User: A small binder for this site has to cover a greasy helical patch of alanine and methionine, yet also satisfy the arginines, tyrosines and exposed loop backbone around it. Here are the sequences I'm starting from, numbered straight along each chain.
Target, a DUF3253 domain-containing protein from Alphaproteobacteria: MGLSDIARRLFLGSLQPSTETFQRQILNYLHGNGETDAAMLYARIGIDPDEKGQRYAIDQAAQILVNRGEITARRDGRRVDPINAEGRYRLKLRTE
Starting binder, a nanobody: EVQLVESGGGLVQAGGSLRLSCVASGISLEGQLLAWYRQPPGNERDWVATINEDKLYYADSVKGRFTVSRDNAKNTLYLQMNSLEPEDTATYYCWDEDERIWGQGTLVTVSS

The predicted pose of the binder on its target:
């Protein structure tokens, strides 16, 4: 591991993905894959759902998209808030 | 040609076990994001389990009863299903997320 690799790791550690980055990843995933379970999204993005901070960051991004009306989130056929669903929800792009 | 072929379905009584296989040809399953889905009669496909590298993900309805695994040497994805319930009755499909292909499905019927 060279010096530039060490510097890159330190720099990337301070530049955690922003909520806007997660929002774009969610939308890109849904455009490419259609309606999906949050677990498939977590697996694709590489989020460990057992790591609380990582799951929460994605769920927060999803909640913002729900609040803007860009996606819907459901569990057992009912609308849910991603931040309250504990990783158990389905996402779908909202068609106009 | 890339194909996924499921097998191992059948009729089983509640409380029983089955092991499903999904054999791939034309691609290596190693490194792929792989999932099992199921479609109950008259319903939409539901997600069941996912394997990505060494991380395993399960739907709440199957946690503790089903186990997903992969054998790279046999190029096969498995679903071990234990403590089966009538609600597990469905056609089971394997899915390769990276290739975006489905298998043809294998029917599991769980009788009470």
């Amino acid at each position: 591991m060279g010096l530039s690799d060490i510097a890159r790791r330190l720099f990337l550690g301070s530049l955690q993905p922003s909520t806007e980055t997660f929002q774009r990843q969610i939308l890109n995933y849904l455009h490419g894959n259609g309606e999906t379970d949050a677990a498939m999204l977590y697996a694709r993005i590489g989020i460990d759902p057992d790591e609380k901070g990582q799951r929460y960051a994605i769920d927060q991004a999803a909640q913002i998209l729900v609040n803007r009306g860009e996606i819907t989130a459901r569990r057992d056929g009912r609308r849910v808030d991603p931040i309250n669903a504990e990783g158990r929800y389905r996402l779908k792009l909202r068609t106009e | 040609e890339v194909q996924l072929v499921e097998s191992g379905g059948g009729l089983v009584q509640a409380g029983g076990s089955l092991r499903l296989s999904c054999v791939a040809s034309g691609i290596s399953l190693e490194g792929q994001l792989l999932a099992w889905y199921r479609q109950p009669p008259g319903n939409e496909r539901d997600w069941v389990a996912t394997i990505n590298e060494d991380k395993l993900y399960y739907a709440d309805s199957v946690k503790g009863r089903f186990t997903v695994s992969r054998d790279n040497a046999k190029n096969t994805l498995y679903l071990q299903m234990n403590s089966l319930e009538p609600e597990d009755t469905a056609t089971y499909y394997c899915w390769d997320e990276d290739e975006r292909i489905w298998g043809q499905g294998t029917l599991v019927t769980v009788s009470s």
How does the parent sequence meet that mixture?

Expert: In the model, the binder's Leu33, Ala35 and Thr50 cover the target's Met40, while its Tyr57 lies against the target's Ala43 and Pro49. Polar contacts surround that patch: the binder's Asn52 reaches the backbone of Ala43, Glu97 reaches Tyr29, Asp98 pairs with Arg44, and Arg100 reaches the backbone of Gly32. The structures, and the direction of every binding change we discuss, are computer predictions that no experiment has confirmed.

User: Start with CDR3. Is binding to the target preserved, improved, or reduced following D98T plus R100Y?

Expert: Reduced, and by a wide margin, in the predictions. Asp98 had a salt bridge with the target's Arg44, and Arg100 a hydrogen bond to the backbone of Gly32. Neither replacement is placed reliably in the model. Losing two charged side chains may be the problem, but the pair can't be split into separate blames. The parent sequence stays.

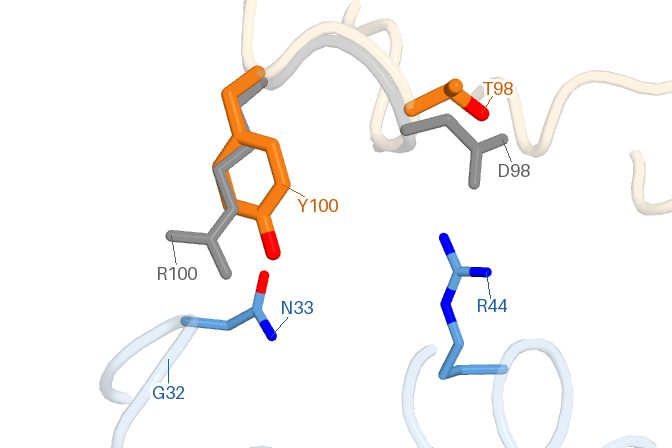
D98T and R100Y in close-up, with the old side chains gray, the new ones orange and the target's Gly32, Asn33 and Arg44 blue. In every panel, a dashed line is a polar contact in that particular model; only those that persist from model to model count as bonds in the text.

User: Now CDR2. Judge the N52Y variant: does binding to the target drop?

Expert: Yes, it is predicted to drop. Asn52 makes a hydrogen bond to the backbone of the target's Ala43, and the model can't settle on a position for Tyr52. A likely reason is size: tyrosine is far bulkier than the compact amide it replaces. The parent sequence is unchanged.

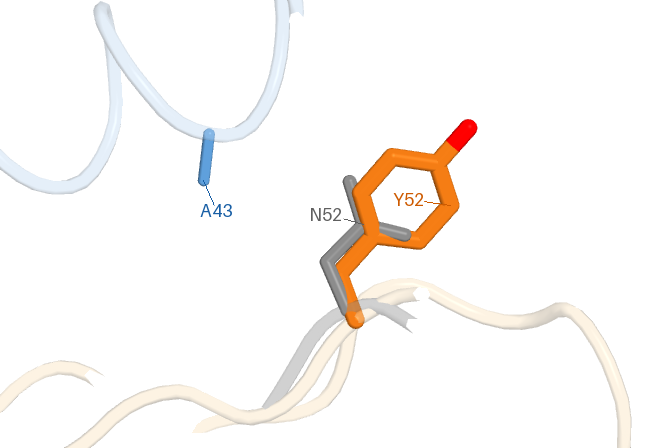
The N52Y mutation beside the target's Ala43.

User: I'm tempted to drop R100N from the panel. Would that mean missing a better binder?

Expert: No, drop it; predicted binding falls sharply. Arg100 bonds to the backbone of the target's Gly32, whereas Asn100 has no dependable placement. Asparagine is polar but shorter and uncharged, so reach, charge or both may matter here. We keep the parent sequence.

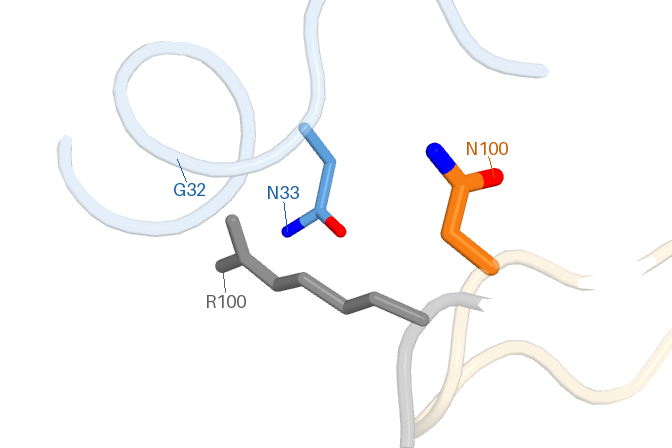
The R100N mutation near the target's Gly32 and Asn33.

User: What happens to binding of the target when the binder carries D98N?

Expert: Binding probably stays level. That is notable, because Asp98's salt bridge with the target's Arg44 disappears and Asn98 makes no lasting contact of its own. Elsewhere, the binder's Tyr57 gains a hydrogen bond to the backbone of Ile47, which might compensate. With no predicted gain, the parent sequence keeps Asp98.

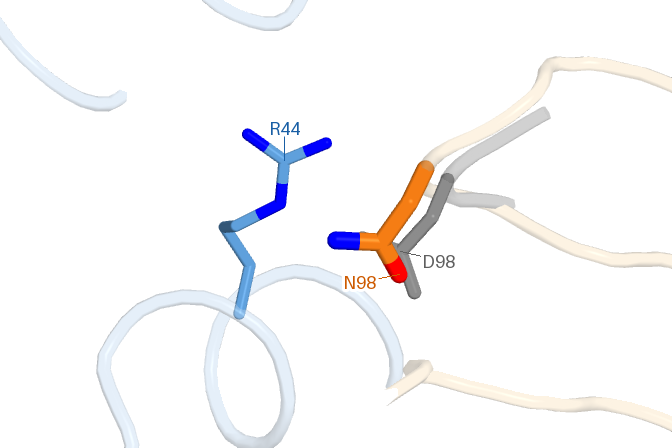
The D98N mutation beside the target's Arg44.

User: Is binding to the target preserved, improved, or reduced following T50F plus Y57F, both in CDR2?

Expert: Reduced, according to the predictions. Thr50 sits against the target's Met40, and Tyr57 against Ala43 and Pro49; neither phenylalanine is modelled with confidence. T50F adds bulk and Y57F removes a hydroxyl, and either could hurt. Made together, they don't reveal which does. The parent sequence stands.

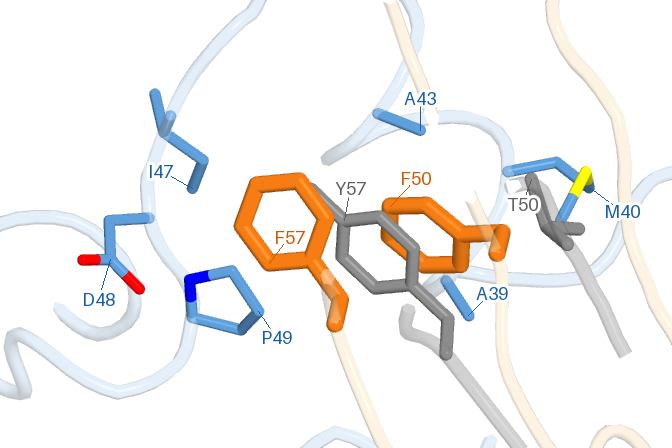
T50F and Y57F, with the target's Ala39, Met40, Ala43, Ile47, Asp48 and Pro49.

User: Back to position 100. Judge the R100K variant: does binding to the target drop?

Expert: No, it is predicted to climb. The hydrogen bond from Arg100 to the backbone of Gly32 goes, and Lys100 makes only light contact with the target's Asn33. Those contacts don't explain the gain. Lysine does keep the positive charge that asparagine lacked, so charge may be what counts. R100K joins the parent sequence.

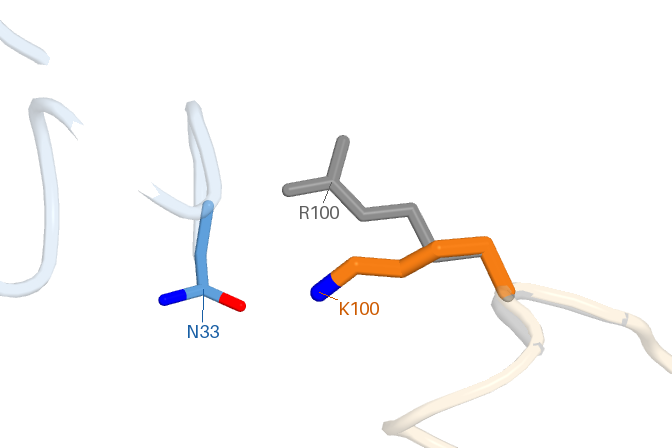
The R100K mutation and the target's Asn33.

User: I'm tempted to drop K55R, in CDR2, from the panel. Would that mean missing a better binder?

Expert: No, drop it; predicted binding declines. Lys55 has no stable contact, and Arg55 merely grazes the target's Gly46. Elsewhere, the binder's Glu97 now packs against Tyr29, while its Glu44 moves away from Asp76, a neighbour of like charge. None of this accounts for the decline. Lys55 remains in the parent sequence.

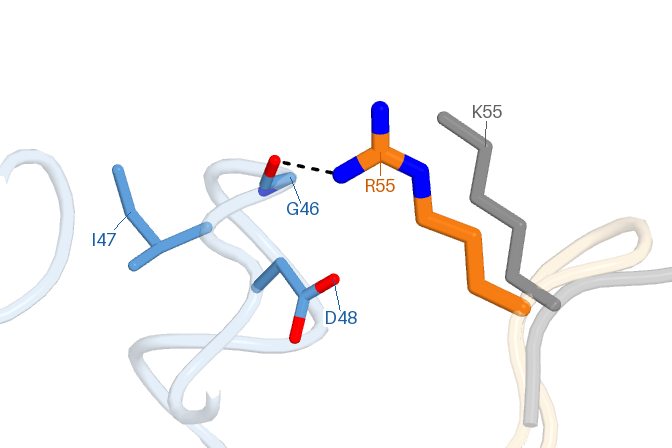
The K55R mutation near the target's Gly46, Ile47 and Asp48.

User: What happens to binding of the target when the binder carries L33V, in CDR1?

Expert: Binding probably deteriorates, and badly. Leu33 covers the target's Met40, Ala43 and Arg44; Val33 keeps only Arg44. Valine is shorter, so it probably fills the greasy patch less well. The binder's Lys55 and Tyr57 gain hydrogen bonds to the backbones of Gly46 and Ile47, but its Lys63 loses a salt bridge with Asp50. The parent sequence keeps Leu33.

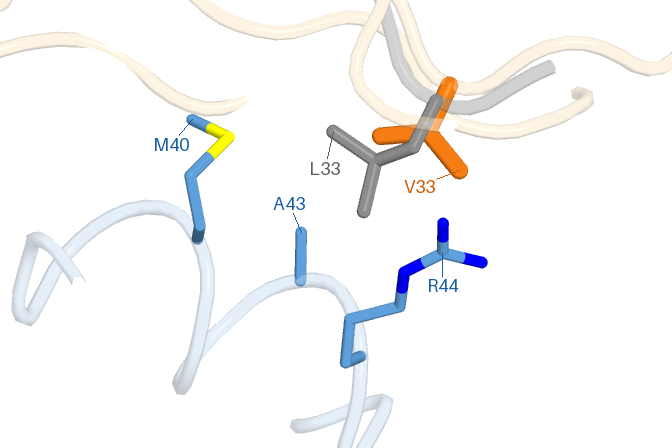
The L33V mutation against the target's Met40, Ala43 and Arg44.

User: Is binding to the target preserved, improved, or reduced following W95I, in CDR3?

Expert: Reduced, with a large predicted loss. Trp95 only brushes the target's Met40, and Ile95 isn't placed reliably. So slight a contact doesn't explain so big a loss. Isoleucine lacks the large aromatic ring, which may matter more to the binder's own loop than to the target. The parent sequence retains Trp95.

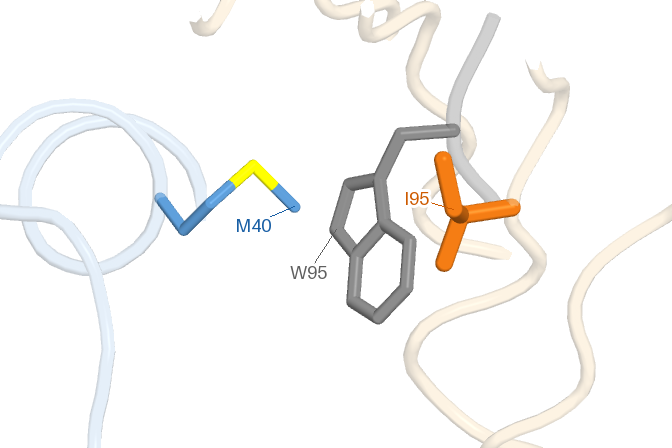
The W95I mutation near the target's Met40.

User: Judge the K55R plus E97D variant: does binding to the target drop?

Expert: No, it is predicted to climb. Arg55 lightly touches the target's Phe11, Gly46, Ile47 and Asp48. In CDR3, Glu97 had hydrogen bonds to Tyr29 and Thr36 and packed on Met40. Asp97 gives up Thr36 but keeps the other two, also packs on Tyr29, and adds a salt bridge with Arg44. The binder's Asp46 also pairs with Arg90. K55R alone was predicted to hurt, so E97D is the likelier source of the gain, though this pair doesn't prove it. Both mutations enter the parent sequence.

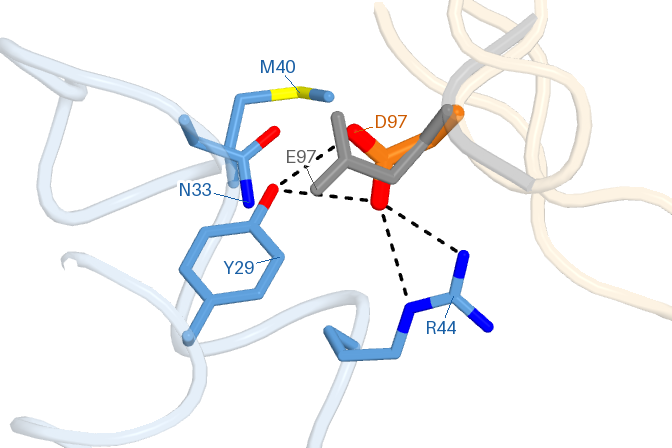
The E97D mutation, with the target's Tyr29, Asn33, Met40 and Arg44.

User: I'm tempted to drop L33M from the panel. Would that mean missing a better binder?

Expert: Yes, keep it; it is predicted to bind better. Met33 covers the same target residues as Leu33 did: Met40, Ala43 and Arg44. The contact list therefore doesn't explain the gain, though methionine's longer, flexible side chain may fill the patch more fully. L33M joins the parent sequence.

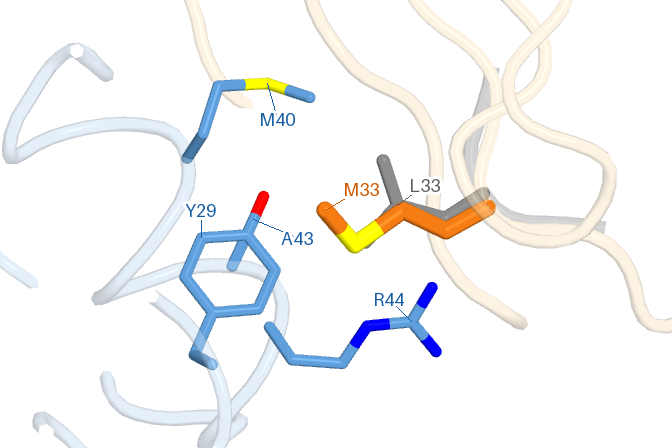
The L33M mutation with the target's Tyr29, Met40, Ala43 and Arg44.

User: What happens to binding of the target when the binder carries Y57N?

Expert: Binding probably deteriorates, by a large margin. Tyr57 packs on the target's Ala43 and Pro49 and bonds to the backbone of Ile47; Asn57 retains only Pro49. The small amide probably can't replace the broad aromatic ring. Further off, the binder's Glu44 and Arg45 lose their contacts with Arg90. Tyr57 stays in the parent sequence.

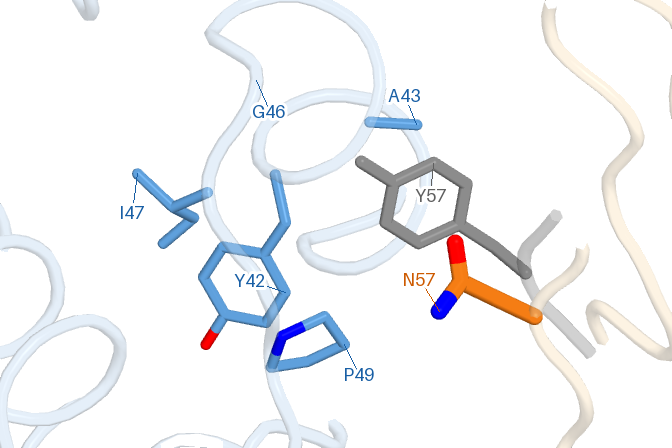
The Y57N mutation near the target's Tyr42, Ala43, Gly46, Ile47 and Pro49.

User: Is binding to the target preserved, improved, or reduced following R55K plus Y57M?

Expert: Reduced, the predictions say. Arg55 packs on the target's Gly46, and Lys55 loses that. Met57 actually touches more residues, namely Ala39, Tyr42, Ala43 and Pro49, but lacks tyrosine's hydrogen bond to the backbone of Ile47. That loss may outweigh the extra greasy contact, although R55K could share the blame. The parent sequence is unchanged.

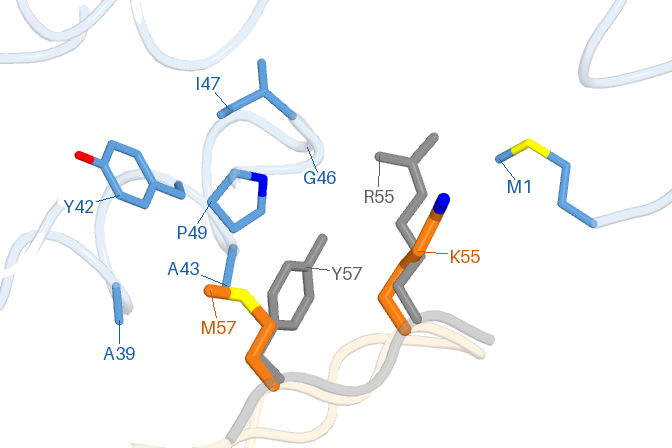
R55K and Y57M, with the target's Met1, Ala39, Tyr42, Ala43, Gly46, Ile47 and Pro49.

User: Judge the T50G plus D97R variant: does binding to the target drop?

Expert: Yes, and the predicted drop is large. Thr50 packs on the target's Met40 and Ala43; Asp97 contacts Tyr29 and Met40 and pairs with Arg44. Neither new residue has a trustworthy position. D97R puts a positive charge where the partner is also positive, a probable source of repulsion, but T50G may contribute. The parent sequence stays.

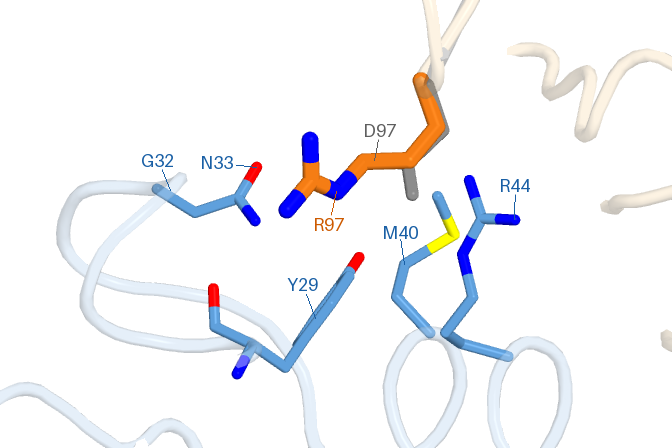
The D97R mutation facing the target's Tyr29, Gly32, Asn33, Met40 and Arg44.

User: I'm tempted to drop D97E from the panel. Would that mean missing a better binder?

Expert: No, drop it; predicted binding falls steeply. Glu97 keeps the hydrogen bond to the target's Tyr29 and the packing on Met40, but loses the packing on Tyr29 and the salt bridge with Arg44. The charge is the same, so the longer side chain is the likely culprit. The binder's Glu44 and Arg45 also lose Arg90. Asp97 remains in the parent sequence.

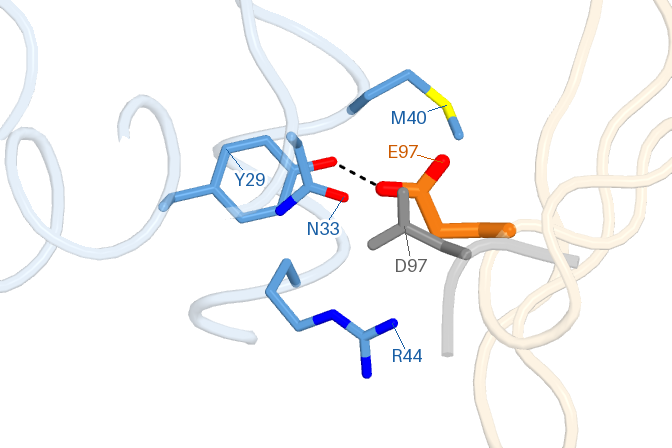
The D97E mutation with the target's Tyr29, Asn33, Met40 and Arg44.

User: What happens to binding of the target when the binder carries L29I, in CDR1, plus E53G, in CDR2?

Expert: Binding probably stays level. Neither position has a stable target contact before or after, which fits the flat result. The parent sequence keeps Leu29 and Glu53.

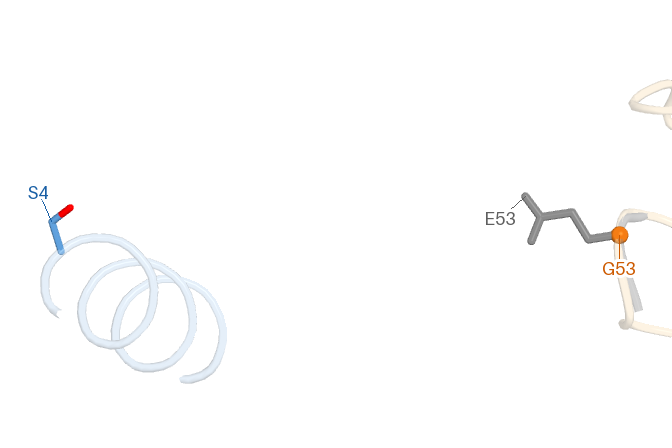
The E53G mutation and the target's Ser4.

User: Is binding to the target preserved, improved, or reduced following D97T?

Expert: Reduced, again by a wide predicted margin. Asp97's contacts with the target's Tyr29, Met40 and Arg44 have no dependable replacement, as Thr97 isn't confidently placed. Threonine is compact but uncharged, so it can't form the salt bridge with Arg44. The parent sequence holds.

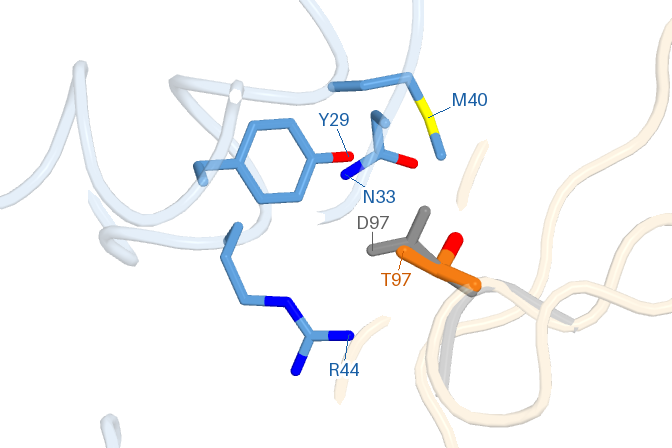
The D97T mutation near the target's Tyr29, Asn33, Met40 and Arg44.

User: Judge the N52D variant: does binding to the target drop?

Expert: Yes, it is predicted to drop a long way. Asn52 bonds to the backbone of the target's Ala43, while Asp52 has no reliable placement. The two are similar in size, so the added negative charge is the likelier problem. Asn52 stays in the parent sequence.

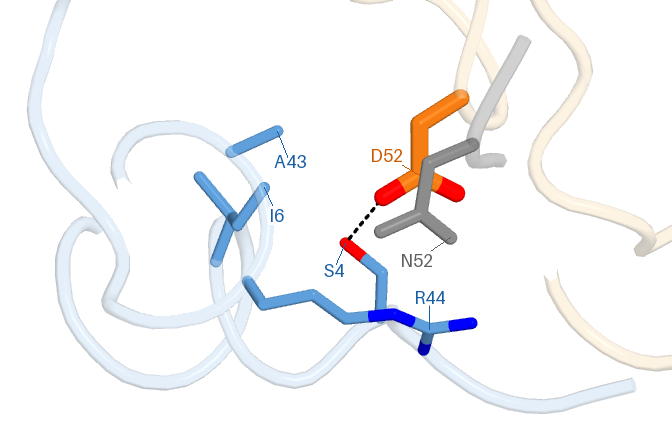
The N52D mutation near the target's Ser4, Ile6, Ala43 and Arg44.

User: Which sequence comes out best overall, and what does this target want from a binder?

Expert: The best is the parent sequence as it now stands, carrying L33M, K55R, E97D and R100K. It is predicted to bind far better than the starting design.
Final binder: EVQLVESGGGLVQAGGSLRLSCVASGISLEGQMLAWYRQPPGNERDWVATINEDRLYYADSVKGRFTVSRDNAKNTLYLQMNSLEPEDTATYYCWDDDEKIWGQGTLVTVSS

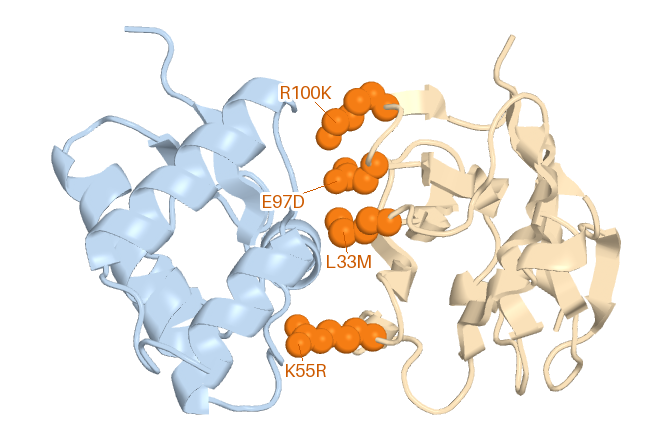
The whole final complex, target pale blue and binder pale orange, with the side chains that differ from the start as orange spheres.

The predictions favor a long, flexible greasy side chain at position 33, over the target's Met40 and Ala43; avoid shortening it to valine. Position 97 wants a short acid that can reach both Tyr29 and Arg44: glutamate, threonine and, in a paired test, arginine all fare worse. Position 52 wants a compact, neutral amide for the backbone of Ala43, neither bulky nor charged. Position 57 favors tyrosine, which combines an aromatic face with a hydrogen bond to the backbone of Ile47; asparagine is clearly poor, while phenylalanine and methionine were judged only in pairs. Position 100 prefers lysine, then arginine, over asparagine, and Trp95 is best left alone. Thr50 looks worth keeping, though its changes were never tested singly. Asp98 seems replaceable by asparagine despite its salt bridge, and position 55 remains unclear.